# A helical minibinder against an MSBL1 PIN domain protein

The target is a PIN domain-containing protein from candidate division MSBL1, and the starting design is an 89-residue minibinder.

Target: MPKKREVVADTSALLSLQSGDLLRQIGERYTLLVTESVVEELQDFARHDDELGDMAREILRKGEFLDVRTVRTTEEIPEVESTDNEVYNLALEEELMLMTDDVKLCRKIEKVETAFSTYFLGFLVESDELTTEEALEKLRSMRDRRNWKENMIYLTTRKELEKLL

Starting design: NKEEEYALYEEFKEAYEELKESGEDSEEAVEAFMEKLIEAFKEINPEAAEVAEEFFENYEFIVARFGISFEEFLEIVMEVIEDYLEEEQ

The predicted pose of the binder on its target:
Amino acid sequence: MPKKREVVADTSALLSLQSGDLLRQIGERYTLLVTESVVEELQDFARHDDELGDMAREILRKGEFLDVRTVRTTEEIPEVESTDNEVYNLALEEELMLMTDDVKLCRKIEKVETAFSTYFLGFLVESDELTTEEALEKLRSMRDRRNWKENMIYLTTRKELEKLL
Amino acid sequence: NKEEEYALYEEFKEAYEELKESGEDSEEAVEAFMEKLIEAFKEINPEAAEVAEEFFENYEFIVARFGISFEEFLEIVMEVIEDYLEEEQ
């Protein structure tokens, strides 16, 4: 059995994976590295009685798929929040990819390779773990629960998946 | 004014189809198309214009990250505009 690959995930990516009911399936193939601030952010969301809180509570319940790491590097990107700087520095320090659905963050970082959560959805289709139709259903769930109606990640991913039909 | 919105959409849909048929896929042609589209919709459907503006601001990144053509990017933009025409009917 091959060793699990490691990827750093921020809060946006974890919420996206949960919104598509993908966290277990991805967590079985990847070790998801997170910072303590990402966990704290999820705990803050989990205090609210709403959809976002529900997703955050489910992510925390699935903590077996999360590897919480402490960050030592203190490089800062201008105009980036401290939580985002922490996940960037973790990915930089570990020489790992950063999974994030924050397009503005992706545009600001250059030293770390990034991928959207929907890239991993496409990976599941390519590996025959999901049919294209199943992947489109999961993407629609992500759209609905993340309120991605006119979101460029959603629309572009949908177009790419529809090519495979 | 719904009739004005549809007339404007049809104008840009025709321009998009002409670009598609010509095989034009230059960054300059895409940018010219997007600038005209955003400007035209600003007064008629500002929400649609705002979303188109967000797409345009990020288009180089999205095109590169997803590996889509500029033609495919414009097709997505036209779909977004059409959705706004159908919204709040």
């Amino acid at each position: 059995m091959p060793k699990k690959r490691e990827v750093v995930a921020d809060t946006s990516a974890l919420l996206s994976l949960q919104s598509g009911d993908l966290l277990r399936q991805i967590g079985e193939r990847y070790t998801l590295l997170v910072t303590e601030s990402v966990v704290e952010e999820l705990q803050d969301f989990a205090r609210h009685d709403d959809e976002l809180g529900d997703m955050a509570r489910e992510i925390l319940r699935k903590g077996e798929f999360l590897d919480v790491r402490t960050v030592r590097t203190t490089e800062e990107i201008p105009e980036v929040e401290s939580t985002d700087n922490e996940v960037y520095n973790l990915a930089l320090e570990e020489e790992l990819m950063l999974m994030t659905d924050d397009v503005k963050l992706c545009r600001k970082i250059e030293k770390v390779e990034t991928a959207f959560s929907t890239y991993f959805l496409g990976f599941l289709v390519e590996s025959d773990e999901l049919t294209t139709e199943e992947a489109l259903e999961k993407l629609r769930s992500m759209r609905d629960r993340r309120n991605w109606k006119e979101n460029m990640i959603y629309l572009t991913t949908r177009k790419e998946l529809e090519k495979l039909l | 004014n719904k009739e004005e919105e549809y007339a404007l959409y049809e104008e840009f849909k025709e321009a998009y189809e002409e670009l598609k048929e010509s095989g034009e896929d230059s960054e300059e042609a895409v940018e010219a198309f997007m600038e005209k589209l955003i400007e035209a919709f600003k007064e008629i459907n500002p929400e649609a214009a705002e979303v188109a503006e967000e797409f345009f601001e990020n288009y180089e990144f999205i095109v590169a990250r997803f590996g889509i053509s500029f033609e495919e990017f414009l097709e997505i933009v036209m779909e977004v505009i059409e959705d706004y025409l159908e919204e709040e009917q």

All structures and outcomes here are computed, and none comes from a binding experiment. Residues numbered above 100 belong to the target, and the rest to the binder.

The binder presents helices 3 and 4. On helix 3, Phe61 sits against the target's Val103, Cys106, Arg107 and Phe116, while Phe55, Ile62 and Phe66 cover the stretch from Met152 to Thr157. Asn58 hydrogen-bonds to Arg107, and Arg65 to Thr114. On helix 4, Ile76 rests on Leu155, Thr156 and Lys159, and Glu72, Glu75 and Glu79 pair with Lys163, Lys159 and Arg158, respectively.

Each mutant is built on the template, meaning the best design so far, and compared with it.

## The nonpolar center and its rim

V80R replaces a helix 4 valine that only grazes the target's Glu150 and Leu155. Relative to the template, it is predicted to make a poorer binder. Arg80 forms a salt bridge with Glu150 and a hydrogen bond to the Lys149 backbone, but Tyr84 leaves Glu150 and Glu72 stops packing against Lys159. The new polar contacts may not repay the cost of confining a long, charged side chain and disturbing its neighbors.

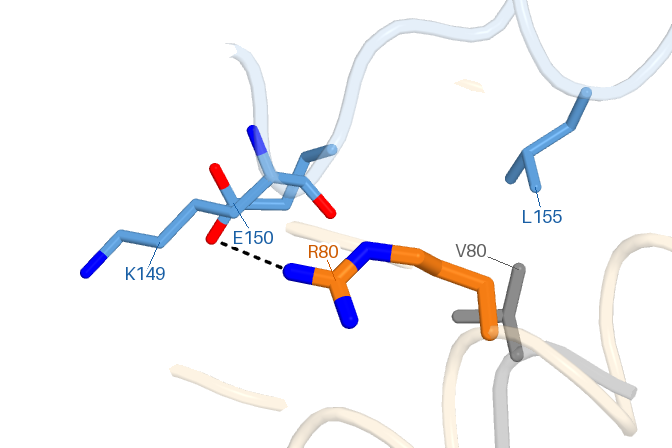
V80R beside target Lys149, Glu150 and Leu155, with the old side chain gray, the new one orange and target residues blue. Throughout, dashed lines are the polar contacts of just the one model drawn; a bond that most other predictions lack is treated as absent in the text.

F61H+I76V changes the ring on Val103, Cys106, Arg107 and Phe116, and the isoleucine on Leu155, Thr156 and Lys159. The pair is predicted to weaken binding greatly, and the mutant has no reliable placement on the target. Both edits remove nonpolar surface, one from each helix, so either could be responsible.

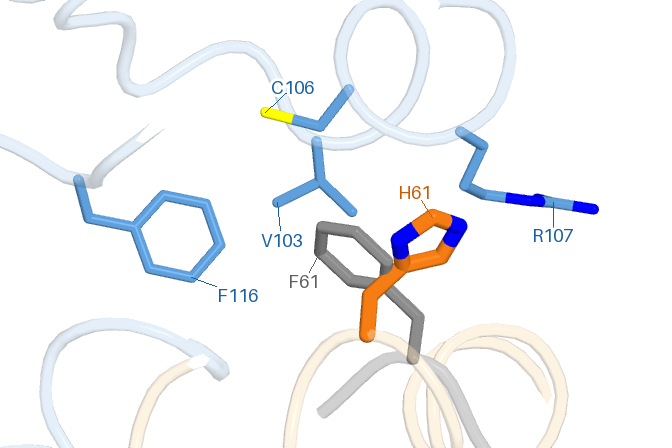
F61H with target Val103, Cys106, Arg107 and Phe116.

F66Y+E79A alters the ring lying on Phe116, Ile153, Thr156 and Thr157, and removes the partner of Arg158. Modelled engagement of the target falls sharply, with no dependable binding arrangement. A hydroxyl may be hard to accommodate in that largely nonpolar site, but the missing salt bridge could matter too.

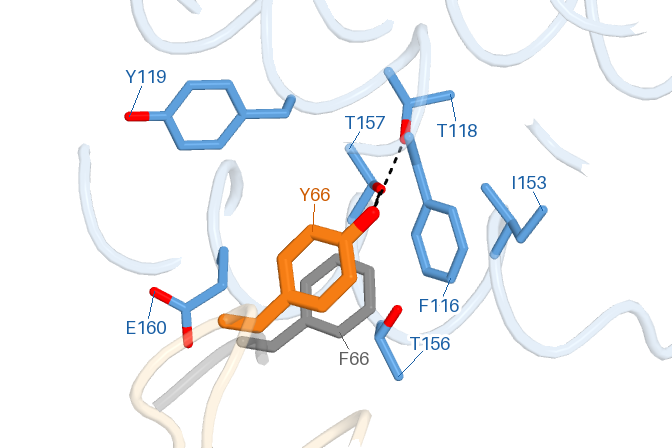
F66Y among target Phe116, Ile153, Thr156, Thr157 and Glu160.

## The interhelical loop and the charged edge

I68E changes a residue in the loop between helices 3 and 4 that touches Thr156 and Glu160. For predicted binding, it is strongly detrimental. The complex becomes too uncertain to read, but the edit plausibly both gives up nonpolar packing and places an acid beside the target's own Glu160.

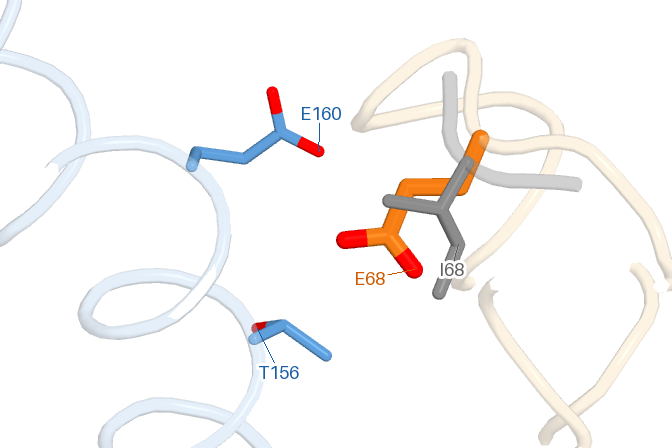
I68E next to target Thr156 and Glu160.

E72Y+E79Y replaces the glutamates paired with Lys163 and Arg158; Glu72 also lies against Lys159 and near Glu160. If tested, this mutant is expected to come out far behind the template. No trustworthy pose emerges, perhaps because neutral rings cannot balance this row of positive charges.

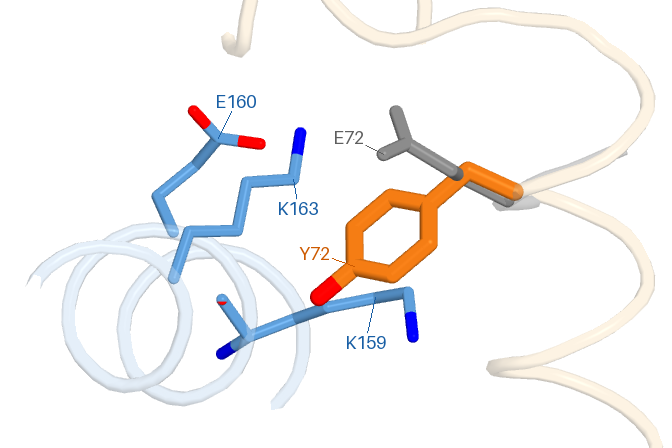
E72Y laid onto the earlier design's pose, with target Lys159, Glu160 and Lys163.

I44L+G67M changes a helix 2 residue and a loop glycine, neither in steady contact with the target. Predicted affinity goes up, and this mutant becomes the template. Leu44 stays off the interface, while Met67 brushes Glu160 and Lys163. Phe66 takes over from Ile68 against Glu160, and Glu72 no longer sits close to that like charge. A subtle resettling around the loop may explain the gain, though Leu44 could contribute through the fold.

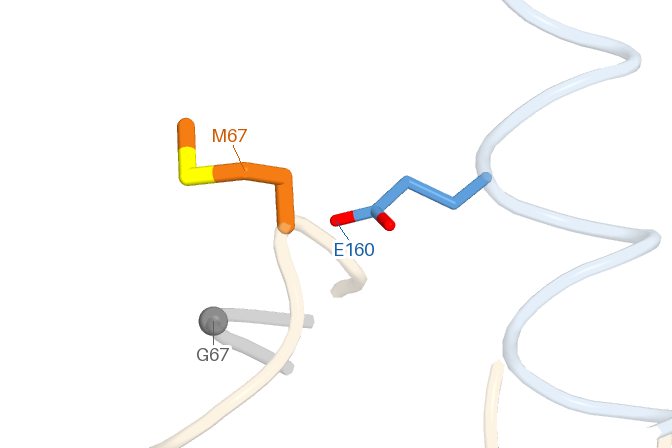
G67M near target Glu160.

E72F+V80M replaces the partner of Lys163 and the valine now resting on Glu150. Relative to the template, it makes a much poorer predicted binder, with no clear position on the target. Losing the salt bridge is one candidate cause, and crowding at position 80 is another, since arginine there also fared worse.

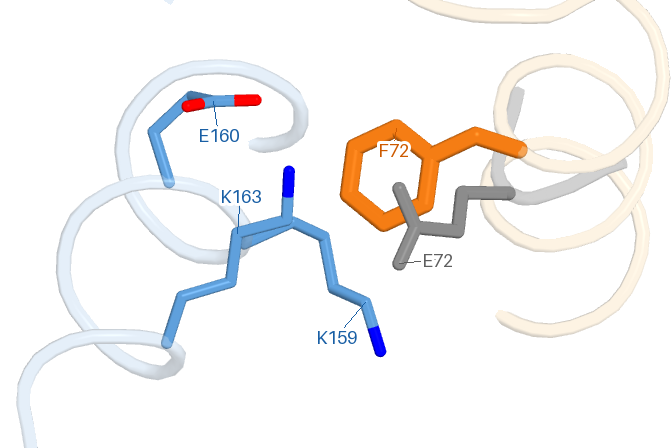
E72F with target Lys159, Glu160 and Lys163.

## Helix 3 across Phe116 and Met152

I62M changes a central residue that now touches Phe116, Met152 and Thr156. The edit is predicted to strengthen binding and is carried forward. Met62 keeps Phe116 and Met152 and reaches Ile153 in place of Thr156, while Ile68 regains Glu160. A flexible, unbranched side chain probably fits this nonpolar patch more closely, and methionine also suits a helix well.

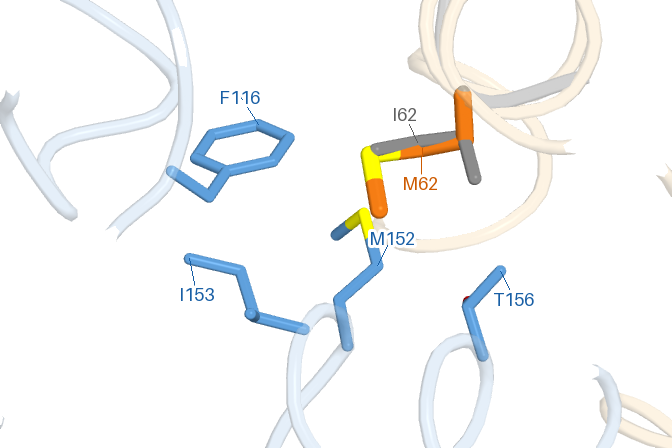
I62M among target Phe116, Met152, Ile153 and Thr156.

F66Q+E87W replaces the ring on Phe116, Thr156, Thr157 and Glu160, along with a glutamate near the binder's C-terminus that pairs with Lys149. Predicted engagement wanes drastically, and the binding mode is left undetermined. As with tyrosine, added polarity at position 66 is suspect, but again a salt bridge is removed alongside it.

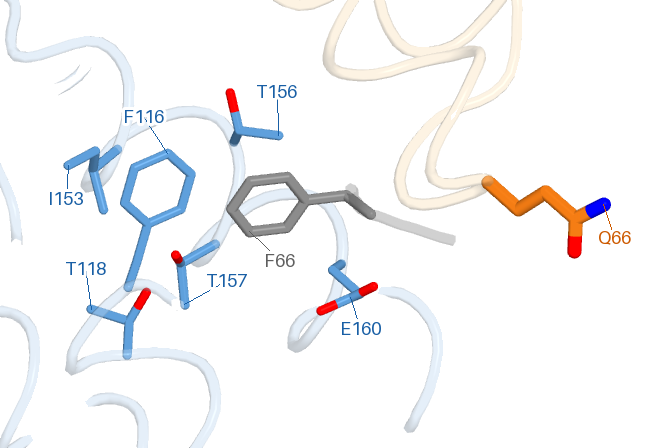
F66Q laid onto the earlier design's pose, with target Phe116, Ile153, Thr156, Thr157 and Glu160.

F61W+R65E enlarges the ring in the Val103, Cys106, Arg107 and Phe116 site and reverses the charge of the residue hydrogen-bonded to Thr114. For modelled binding, the combination is highly detrimental. Trp61 keeps the same partners, whereas Glu65 loses the hydrogen bonds and touches only Phe116. Elsewhere, Glu57 loses a backbone hydrogen bond to Arg107, and Met62 leaves Phe116. Glutamate cannot donate hydrogen bonds as arginine does, which points toward R65E, though the larger ring could also shift the helix.

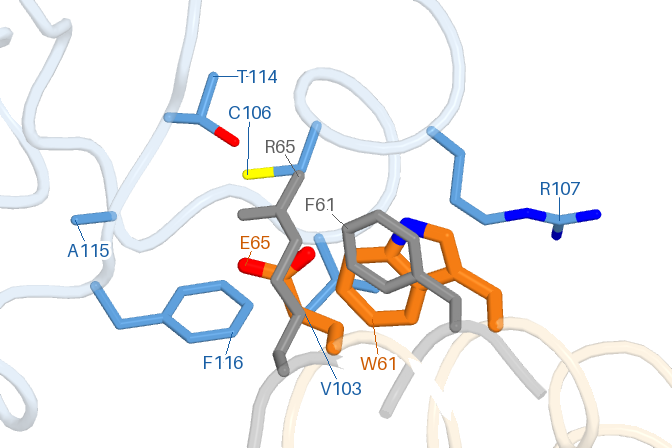
F61W+R65E with target Val103, Cys106, Arg107, Thr114, Ala115 and Phe116.

## The patch around Glu150 and Leu155

F55I+E79V changes the ring on Glu150, Met152 and Leu155, and the partner of Arg158. In a test, it would be expected to trail the template by a wide margin. The model settles on no convincing complex. Isoleucine may cover less of the patch, and valine cannot pair with arginine.

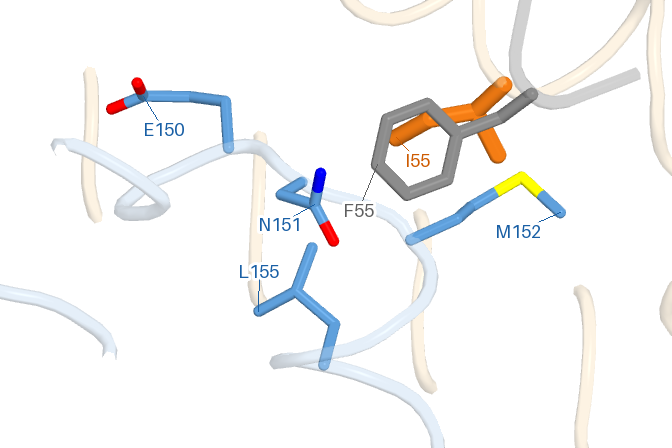
F55I with target Glu150, Asn151, Met152 and Leu155.

F55Y+I76V adds a hydroxyl to that same ring and shortens the isoleucine on Leu155, Thr156 and Lys159. Predicted affinity drops steeply, and the pose is unresolved. Both original residues touch Leu155, so packing there may suffer from either side.

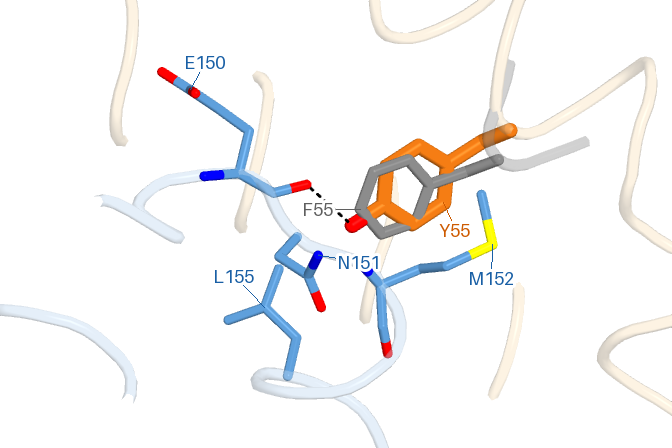
F55Y, from F55Y+I76V, with target Glu150, Asn151, Met152 and Leu155.

F55Y+E72D combines the same tyrosine with a shorter acid opposite Lys163. The result is predicted to be a far poorer binder than the template. Tyr55 hydrogen-bonds to the backbone of Glu150 and Met152 but no longer packs on Glu150 or Leu155. Asp72 pairs with Lys159 and Lys163 yet lies close to Glu160, while Met62 and Phe66 both lose packing. The added polar bonds seem to come at the expense of the nonpolar fit. Both Tyr55 mutants fare badly, although neither isolates that edit.

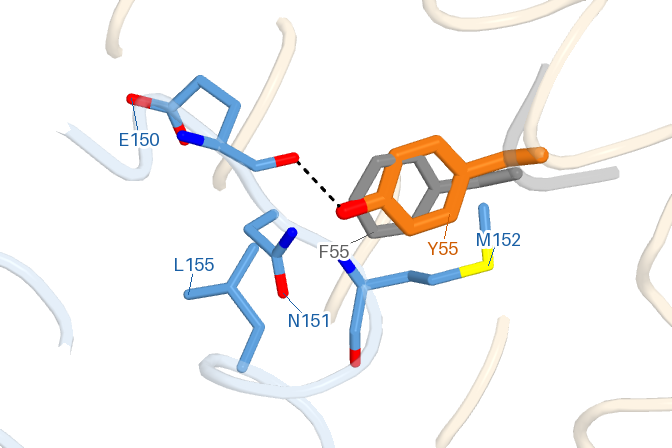
F55Y, from F55Y+E72D, with target Glu150, Asn151, Met152 and Leu155.

## The Arg107 side and the helix 4 glutamates

F61Q+D83Y replaces the ring beside Val103, Cys106, Arg107 and Phe116, and an aspartate lying against the like-charged Glu150. The computed effect is to weaken binding severely, leaving no credible pose. Any relief of repulsion at Glu150 is presumably outweighed by the lost ring or the bulk of Tyr83.

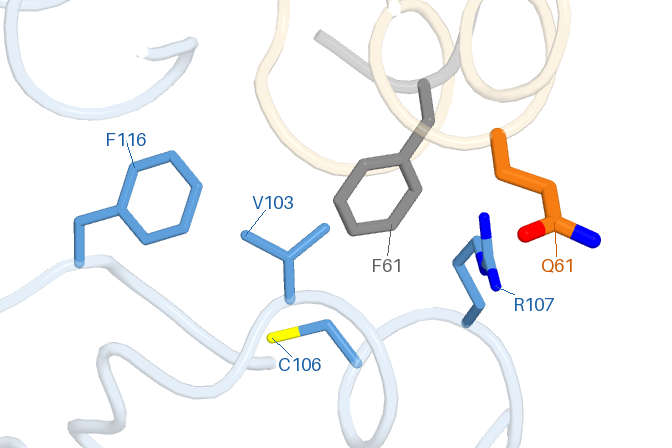
F61Q with target Val103, Cys106, Arg107 and Phe116.

E54F changes a helix 3 glutamate that touches Met152. Engagement is predicted to decline steeply. Phe54 still touches only Met152, while Phe55 loses Glu150, Glu57 loses its backbone bond to Arg107 and Met67 leaves Glu160. The ring may nudge the binder out of position, but these small changes do not fully explain so large a drop.

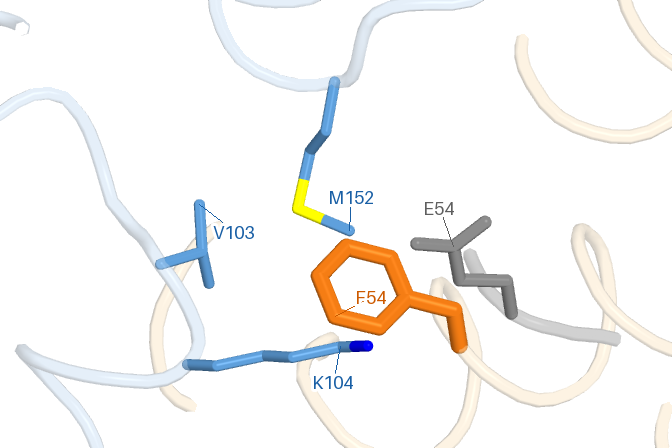
E54F near target Val103, Lys104 and Met152.

E50A+E57D changes two helix 3 glutamates: Glu50 has no steady target contact, and Glu57 has the backbone bond to Arg107. For predicted binding, the pair is beneficial, and it joins the template. Ala50 remains off the interface and Asp57 keeps the bond, so the contacts do not account for the gain. Alanine may steady the helix, but that is conjecture.

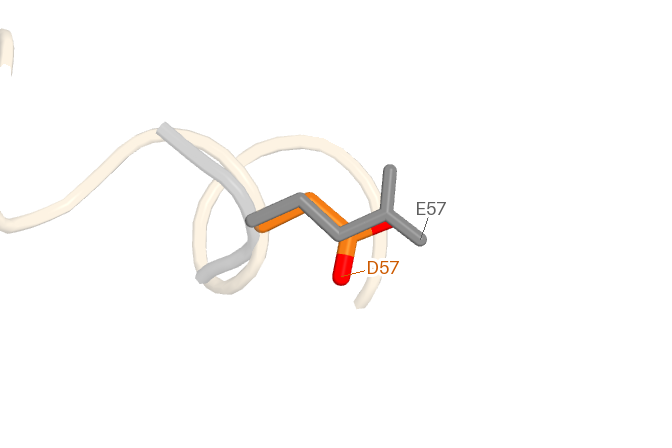
E57D, with no target residue close enough to be drawn.

E54Q+E72P changes a residue that now only skims Met152, and the glutamate that lies against Lys159 and pairs with Lys163. Testing is expected to place this mutant far behind the template. Its position on the target is uncertain. Proline removes the charge and may distort helix 4, making it the likelier cause, though Gln54 is not tried alone.

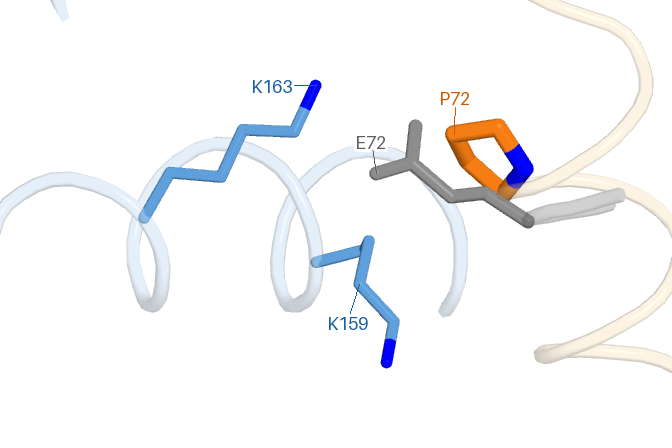
E72P with target Lys159 and Lys163.

E72I+E79V replaces the partners of Lys163 and Arg158 with branched nonpolar residues. Predicted affinity goes down sharply, again without a well-defined complex. The tyrosine pair did likewise, which suggests that lost charge matters more than the shape of the replacements.

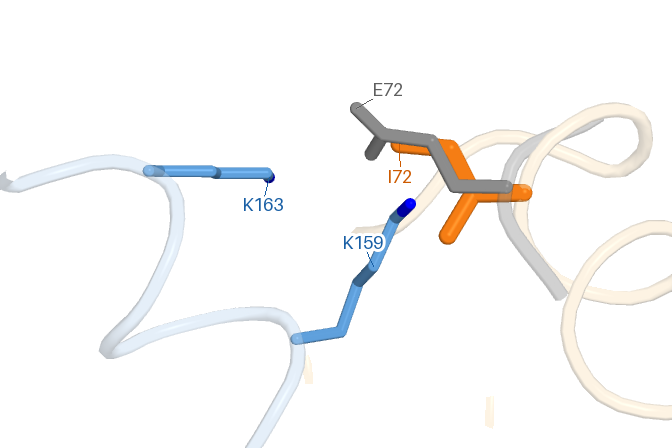
E72I with target Lys159 and Lys163.

## The resulting design

The best design overall carries I44L+E50A+E57D+I62M+G67M. It is predicted to bind much better than the starting design, and its interface is modelled with confidence. In this complex Met62 lies on Phe116, Met152 and Thr156, so its earlier contact with Ile153 may not be essential.

Final design: NKEEEYALYEEFKEAYEELKESGEDSEEAVEAFMEKLIEAFKELNPEAAAVAEEFFDNYEFMVARFMISFEEFLEIVMEVIEDYLEEEQ

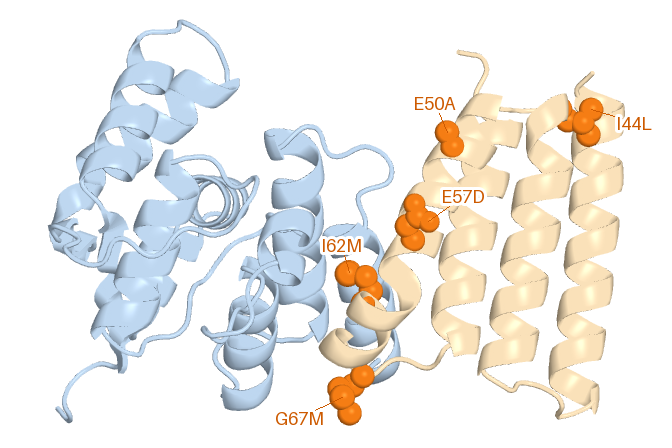
The whole final complex, with the target pale blue, the binder pale orange and side chains that differ from the start as orange spheres.

## What this target wants

The predictions favor a nonpolar center: Phe61 against Val103, Cys106, Arg107 and Phe116; Phe55 on Met152 and Leu155; Phe66 on Phe116, Thr156 and Thr157; and Ile68 and Ile76 along Thr156. Between the rings, position 62 does better with methionine than isoleucine.

Around that center, they favor keeping Arg65 on Thr114, Asn58 on Arg107, and glutamates at 72, 75 and 79 facing Lys163, Lys159 and Arg158. Positions 58 and 75 are never varied, and support for 55, 61, 65, 66, 72, 76 and 79 comes only from paired edits.

Single edits argue against an acid at 68, phenylalanine at 54 and arginine at 80. Paired edits also caution against making the central rings more polar or removing the helix 4 acids. Extra hydrogen bonds and salt bridges bring no predicted benefit in the mutants where existing packing is disturbed, and the gains come instead from a refitted nonpolar side chain and from changes at or beyond the edge of the interface.